# Mutating a minibinder against a germin-like protein

A tyrosine, the only aromatic residue at the site, sits among methionines and aliphatic side chains on the strands of this eukaryotic germin-like protein. The binder was a 63-residue miniprotein.

Target sequence: MAMIQLGPCAMLPPHYHPRGSNYVVAIKGNTTTYMIQENGAPLVTELLTPGKMTIFPRASLHAMQNTGCGESQLVSALSSTDTGTHNFLNGLFQMPEVVVNAAFGSPEGGAMQWAGVVPAVGYGAMKGDAQCLARCESMNRDGKQ

Starting binder: QKRVFEFKSKEDFVDKHEAALAGSAEESYIAINELLDGNGDESKEDLIQAIKDLVKLVKKYLN

Predicted starting complex, target first:
Amino acid sequence: MAMIQLGPCAMLPPHYHPRGSNYVVAIKGNTTTYMIQENGAPLVTELLTPGKMTIFPRASLHAMQNTGCGESQLVSALSSTDTGTHNFLNGLFQMPEVVVNAAFGSPEGGAMQWAGVVPAVGYGAMKGDAQCLARCESMNRDGKQ
Amino acid sequence: QKRVFEFKSKEDFVDKHEAALAGSAEESYIAINELLDGNGDESKEDLIQAIKDLVKLVKKYLN
Repeated sequence: MAMIQLGPCAMLPPHYHPRGSNYVVAIKGNTTTYMIQENGAPLVTELLTPGKMTIFPRASLHAMQNTGCGESQLVSALSSTDTGTHNFLNGLFQMPEVVVNAAFGSPEGGAMQWAGVVPAVGYGAMKGDAQCLARCESMNRDGKQ
Repeated sequence: QKRVFEFKSKEDFVDKHEAALAGSAEESYIAINELLDGNGDESKEDLIQAIKDLVKLVKKYLN
């Protein structure tokens, strides 16, 4: 059970919970969620405004971003006390280099170079997409006028 | 199946789920699944506890 608080454009990166589902209700602001249940399932994109709820099924790959320029806030209840969390990119780049490079179709190398730019587990929320960041920066400048 | 469950407000969310939680565990499980259109895939006990926790947190922010 957790409170989630996101600054402007902040993002929780793609991750999943191995042993439980995540029930999420928006409290404040606008947060966009993304969920893929498994390979072959469609991408589900939802906009959560206060009072709206979504479910991230157990083991689904999901992410969320505050798509507004103020603070967003959500509450999360997990269906187990031991659900686990697996940040997708951190898990991927824990594999041996030869495995990662081969999985990207480049057994001679190159793919592992991206491991160094993935923030460590526990870093927290990431910056969001470039369009969101640019929009919120523009609004801050207007506030000075 | 449905992925977003709309309630008119935080208060509406609380009111509907407290009503669903008022009965026995079996009654609560049925009522919660009616609110969630059968999209809870957890055990009866896990679903009920998750919704209790969620209601408790949402109430903290009703002001």

All structures and binding effects described here were computed, and none was measured. Each design was built on the best one so far, the incumbent, and compared with it. Mutations always refer to the binder. The starting binder could not be placed on the target with confidence, so it had no dependable contacts.

## E42->F/L57->I

The first design made loop glutamate E42 aromatic and moved the side-chain branch of L57, in helix 3, closer to the backbone. With these mutations, the predicted hold on the target loosened. No reliable pose emerged to explain why.

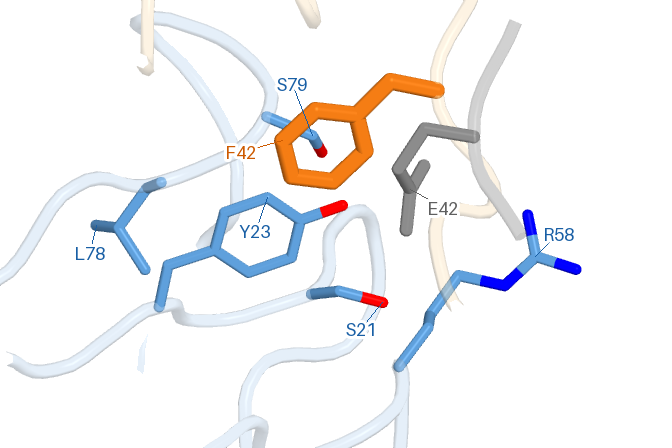
E42->F near target S21, Y23 and S79, with the old side chain gray, the new one orange and target residues blue. Dashes in these pictures mark polar contacts in a single prediction; the description keeps to bonds found in a majority of the models.

## D41->L/Y61->F

This design removed the charge of loop residue D41 and the hydroxyl of Y61 in helix 3, neither of which had a known partner. Predicted binding came out about equal to the incumbent's. The pose was still uncertain, and the mutations were not kept.

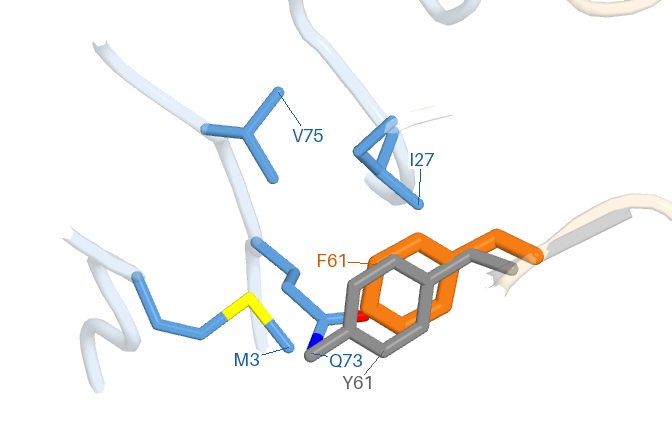
Y61->F beside target M3, I27, Q73 and V75.

## K10->L/L54->F

K10 in helix 1 became hydrophobic, and L54 in helix 3 grew into an aromatic ring. The computed verdict was weaker binding. With neither design securely placed, the loss could not be traced to a contact.

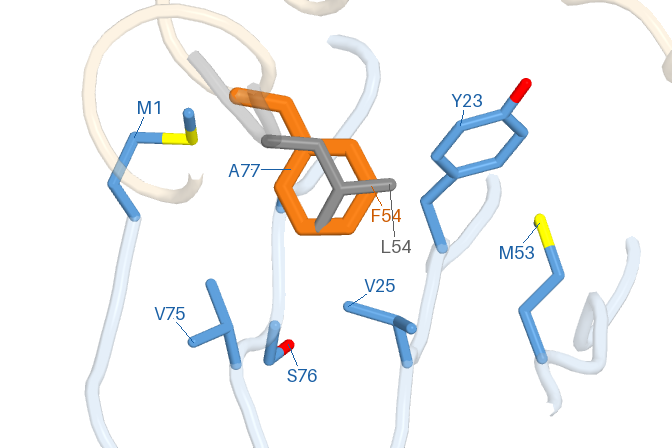
L54->F among target Y23, V25, V75 and A77.

## R3->I/F13->Y/Y61->Q

Loop residue R3 lost its charge, F13 in helix 1 gained a hydroxyl, and Y61 traded its ring for an amide. The modelled grip slackened, and the binder's position remained unresolved.

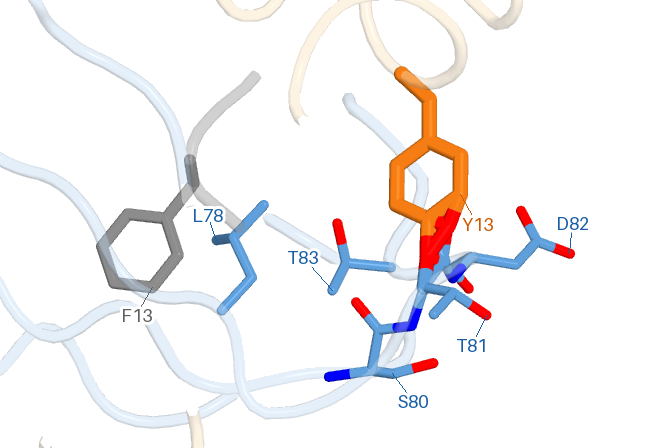
F13->Y near target L78, S80 and D82, with the old binder laid onto the new pose.

## R3->V/F13->W

R3 and F13 were changed again, this time to a small branched residue and a larger ring. Binding was predicted to be weaker than for the incumbent, with no trustworthy interface to show the cause.

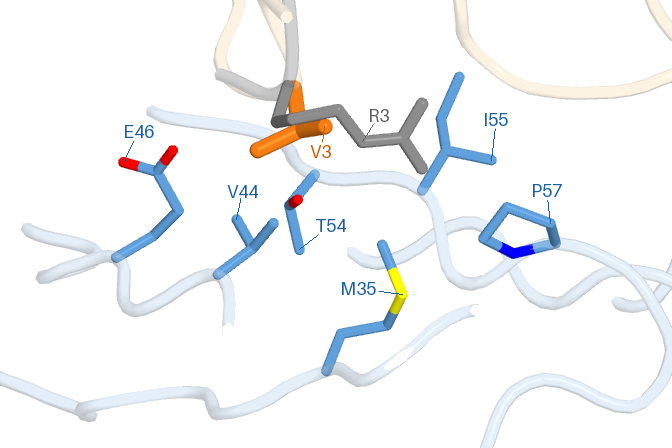
R3->V near target M35, V44, E46 and T54.

## V4->Y/K10->E

This design put an aromatic ring at loop position 4 and reversed the charge of K10. The prediction was for reduced binding. Again no definite pose formed, and the starting binder remained the incumbent.

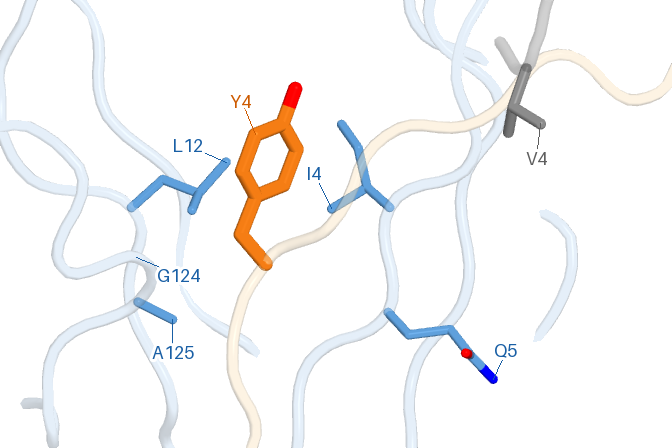
V4->Y near target I4, Q5 and L12, with the old binder laid onto the new pose.

## F5->Y/L47->F/I51->V

F5, on the binder's strand, gained a hydroxyl, while in helix 3 L47 grew and I51 shrank. With this set, the predicted hold weakened. The placement was too uncertain to support an explanation.

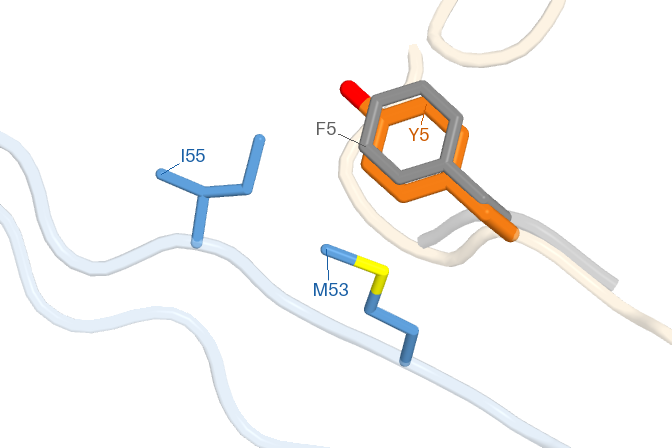
F5->Y beside target M53 and I55.

## F7->Y/L54->I/L62->W

Strand residue F7 gained a hydroxyl, L54 became its beta-branched isomer, and L62, in the loop after helix 3, became tryptophan. None had an established contact. Predicted binding came out far stronger, and this design became the incumbent.

The binder now had a well-defined pose. Y7 formed a backbone-to-backbone hydrogen bond with target G51, I54 packed against target V25, V75, S76 and A77, and W62 lay against target I27, P50 and G51. Isoleucine plausibly fitted that patch of small side chains, while the broad indole covered nonpolar surface nearby. Y7's bond did not involve its new hydroxyl. Because the mutations arrived together, none could take the credit alone.

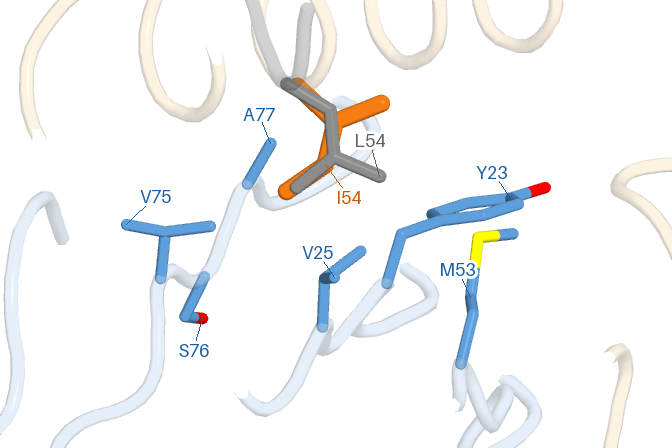
L54->I among target V25, V75, S76 and A77.

## E6->R/D41->E/L57->D

In the new incumbent, E6 lay against target K52, D41 hydrogen-bonded to target S21, Y23 and S79, and L57 packed against target V75 and A77. The design reversed the first charge, lengthened the aspartate and made the leucine acidic. The computed verdict was much weaker binding.

The defined pose disappeared. Arginine beside a lysine could have been repelled, and aspartate against valine and alanine would have shed water without gaining a polar partner. The longer residue at 41 might also have disturbed the hydrogen bonds.

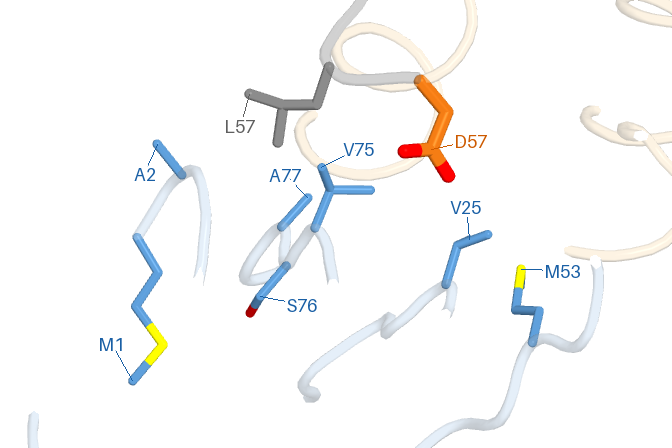
L57->D near target V75 and A77, with the variant laid onto the earlier pose.

## F5->Y/D46->W/I54->M

F5 paired its backbone with target M53 and packed against target M53 and I55. D46, in helix 3, touched target S79, and I54 occupied the patch around target V25 and V75. With tyrosine, tryptophan and methionine in their places, the modelled hold loosened sharply.

The binder could no longer be placed reliably. Tryptophan may have been too bulky beside the serine, or flexible methionine may have fitted less snugly than isoleucine.

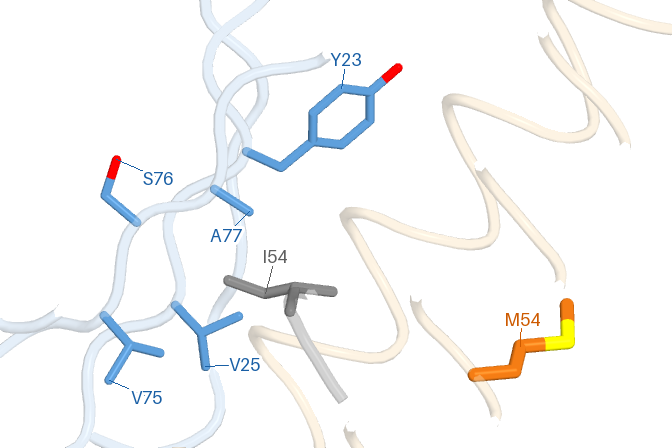
I54->M near target V25, V75 and A77, with the variant laid onto the earlier pose.

## I54->T/L57->I/Y61->F

These mutations ran along one face of helix 3, where I54 and L57 shared target V75 and A77, and Y61 met target M3 and V75. Predicted binding came out far below the incumbent's.

T54 retained only target A77, I57 kept the leucine's partners, and F61 held target M3 but lost V75. Threonine is beta-branched like isoleucine but smaller and polar, so thinner hydrophobic packing at 54 was a likely contributor, although it was not tested alone.

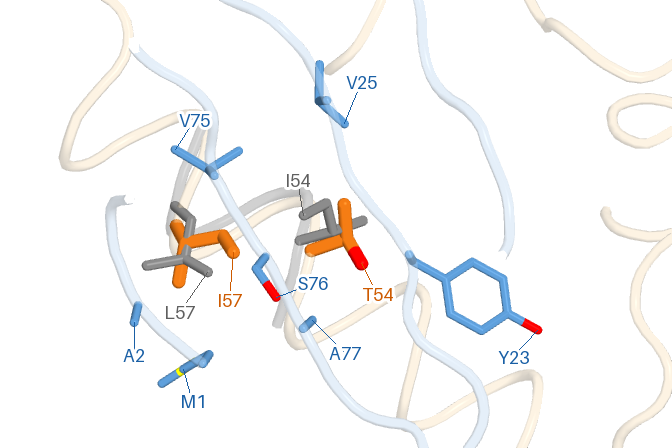
L57->I and I54->T facing target V25, V75, S76 and A77.

## R3->N/Y7->E

R3 lay against target V44 and E46 and made a backbone hydrogen bond to target T54, while Y7 bonded to the backbone of target G51. Both were replaced by shorter polar residues. The prediction was a large loss of binding.

No dependable pose survived. Asparagine gave up a positive charge near target E46, and glutamate favors strands less than tyrosine does. Either could have unsettled the strand pairing.

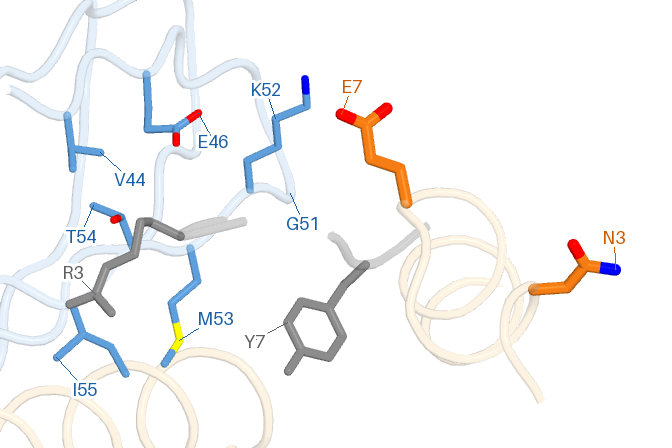
R3->N and Y7->E near target E46, G51 and T54, with the variant laid onto the earlier pose.

## F13->Y/D53->S/L57->Y

F13 packed against target V25 and M53, D53 of helix 3 only grazed target A77 and L78, and L57 rested on target V75 and A77. With the two tyrosines and a serine, the predicted grip fell away steeply.

The pose became uncertain. A hydroxyl at 13 may have been unwelcome in nonpolar surroundings, and a ring at 57 may have crowded the helix off the target.

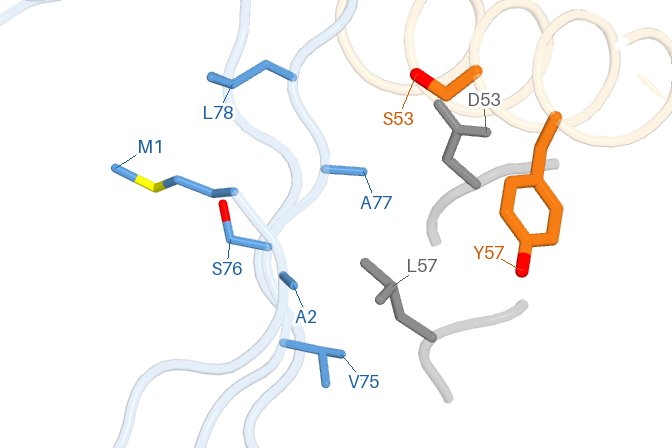
L57->Y and D53->S near target V75, A77 and L78, with the variant laid onto the earlier pose.

## F13->H/D41->A

This design put a polar ring where F13 met target V25 and M53, and removed the carboxylate of D41 from beside target S21, Y23 and S79. Binding was predicted to be much weaker than for the incumbent.

Confidence in the pose was lost. Histidine is less hydrophobic than phenylalanine, and alanine's side chain cannot hydrogen-bond, so both mutations offered plausible causes.

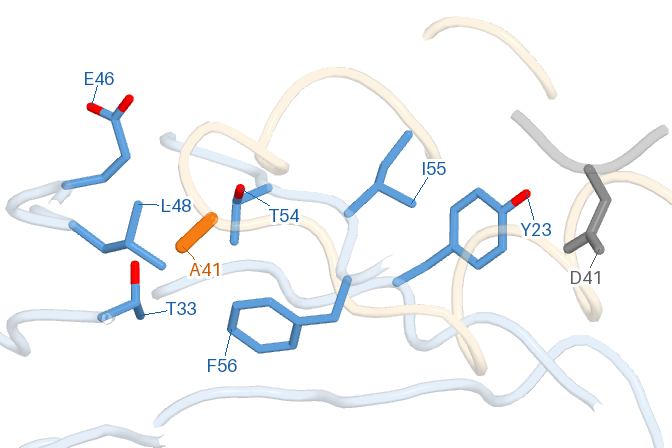
D41->A with target Y23, T54 and I55, the variant laid onto the earlier pose.

## A22->S/G38->L

Neither A22 in helix 1 nor loop residue G38 made lasting contact with the target. The computed verdict on these mutations was improved binding, and the design became the incumbent.

S22 still had no steady partner, and L38 merely brushed target Y23 and I55. Elsewhere, binder Y7 gained packing with target M53, L36 with target Y23, and E42 gained a hydrogen bond to target S21. D41 lost its bond to that serine and its backbone bond to target Y23, and R3 lost contact with target E46. Replacing a flexible glycine may have reshaped the loop, but the new side chains' own contacts did not explain the gain.

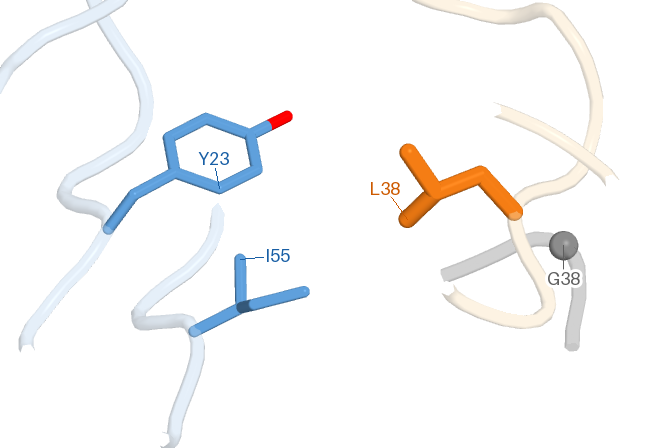
G38->L beside target Y23 and I55.

## F5->V/D46->N

F5 paired with the backbone of target M53 and packed against target I55, while D46 touched target S79. With a smaller residue at 5 and a neutral one at 46, the predicted hold was essentially unchanged, and the incumbent stayed.

V5 kept the backbone bond but lost target I55, and N46 still touched the serine. Binder E42 and W62 picked up contacts with target Y23 and P50 respectively, while A50 and V58 lost theirs with Y23 and V25. Valine suits strands, which may explain why the ring seemed dispensable.

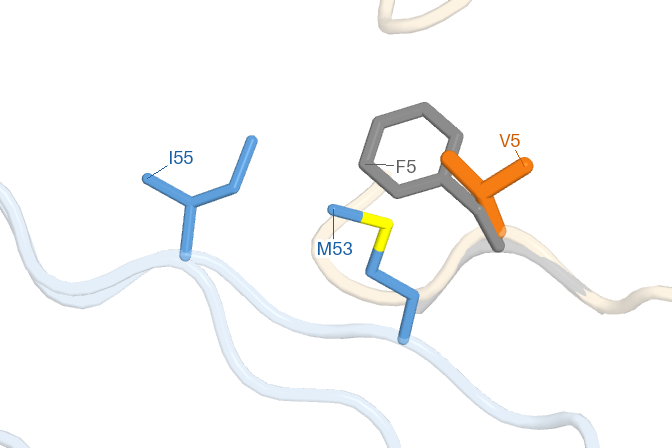
F5->V beside target M53 and I55.

## What the predictions favored

The best design carried F7->Y/A22->S/G38->L/L54->I/L62->W. It had a confident modelled interface and far stronger predicted binding than the start.

Final binder: QKRVFEYKSKEDFVDKHEAALSGSAEESYIAINELLDLNGDESKEDLIQAIKDIVKLVKKYWN

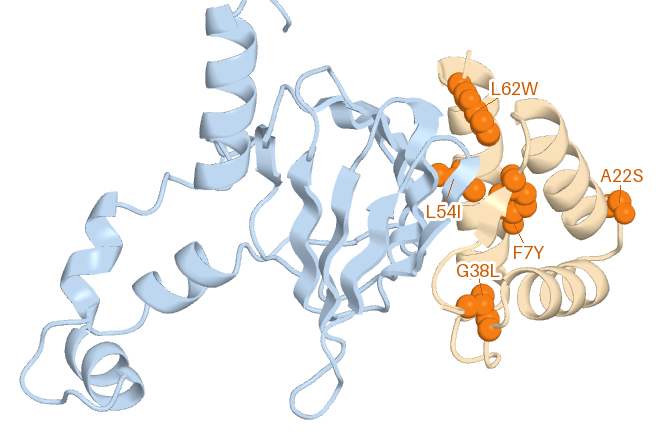
The final complex, with the target pale blue, the binder pale orange and mutated side chains as orange spheres.

The predictions favored a binder strand paired through positions 5 and 7 with the backbone of target M53 and G51, flanked by R3 and E6. Phenylalanine or valine served at 5, with tyrosine at 7. They also favored a hydrophobic face: F13 against target V25 and M53, I54 and L57 around target V75, and the rings of Y61 and W62 against target M3 and I27. Target Y23 was surrounded by binder L36, L47, A50 and I51, while a loop carboxylate, finally E42, hydrogen-bonded to it and to target S21 and S79.

The predictions argued against polar rings at 13, threonine or methionine at 54, charge or bulk at 57, tryptophan at 46, and disturbing the acidic loop or the charges beside the strand. Each warning came from combined mutations, so it applies most firmly to the combination tested.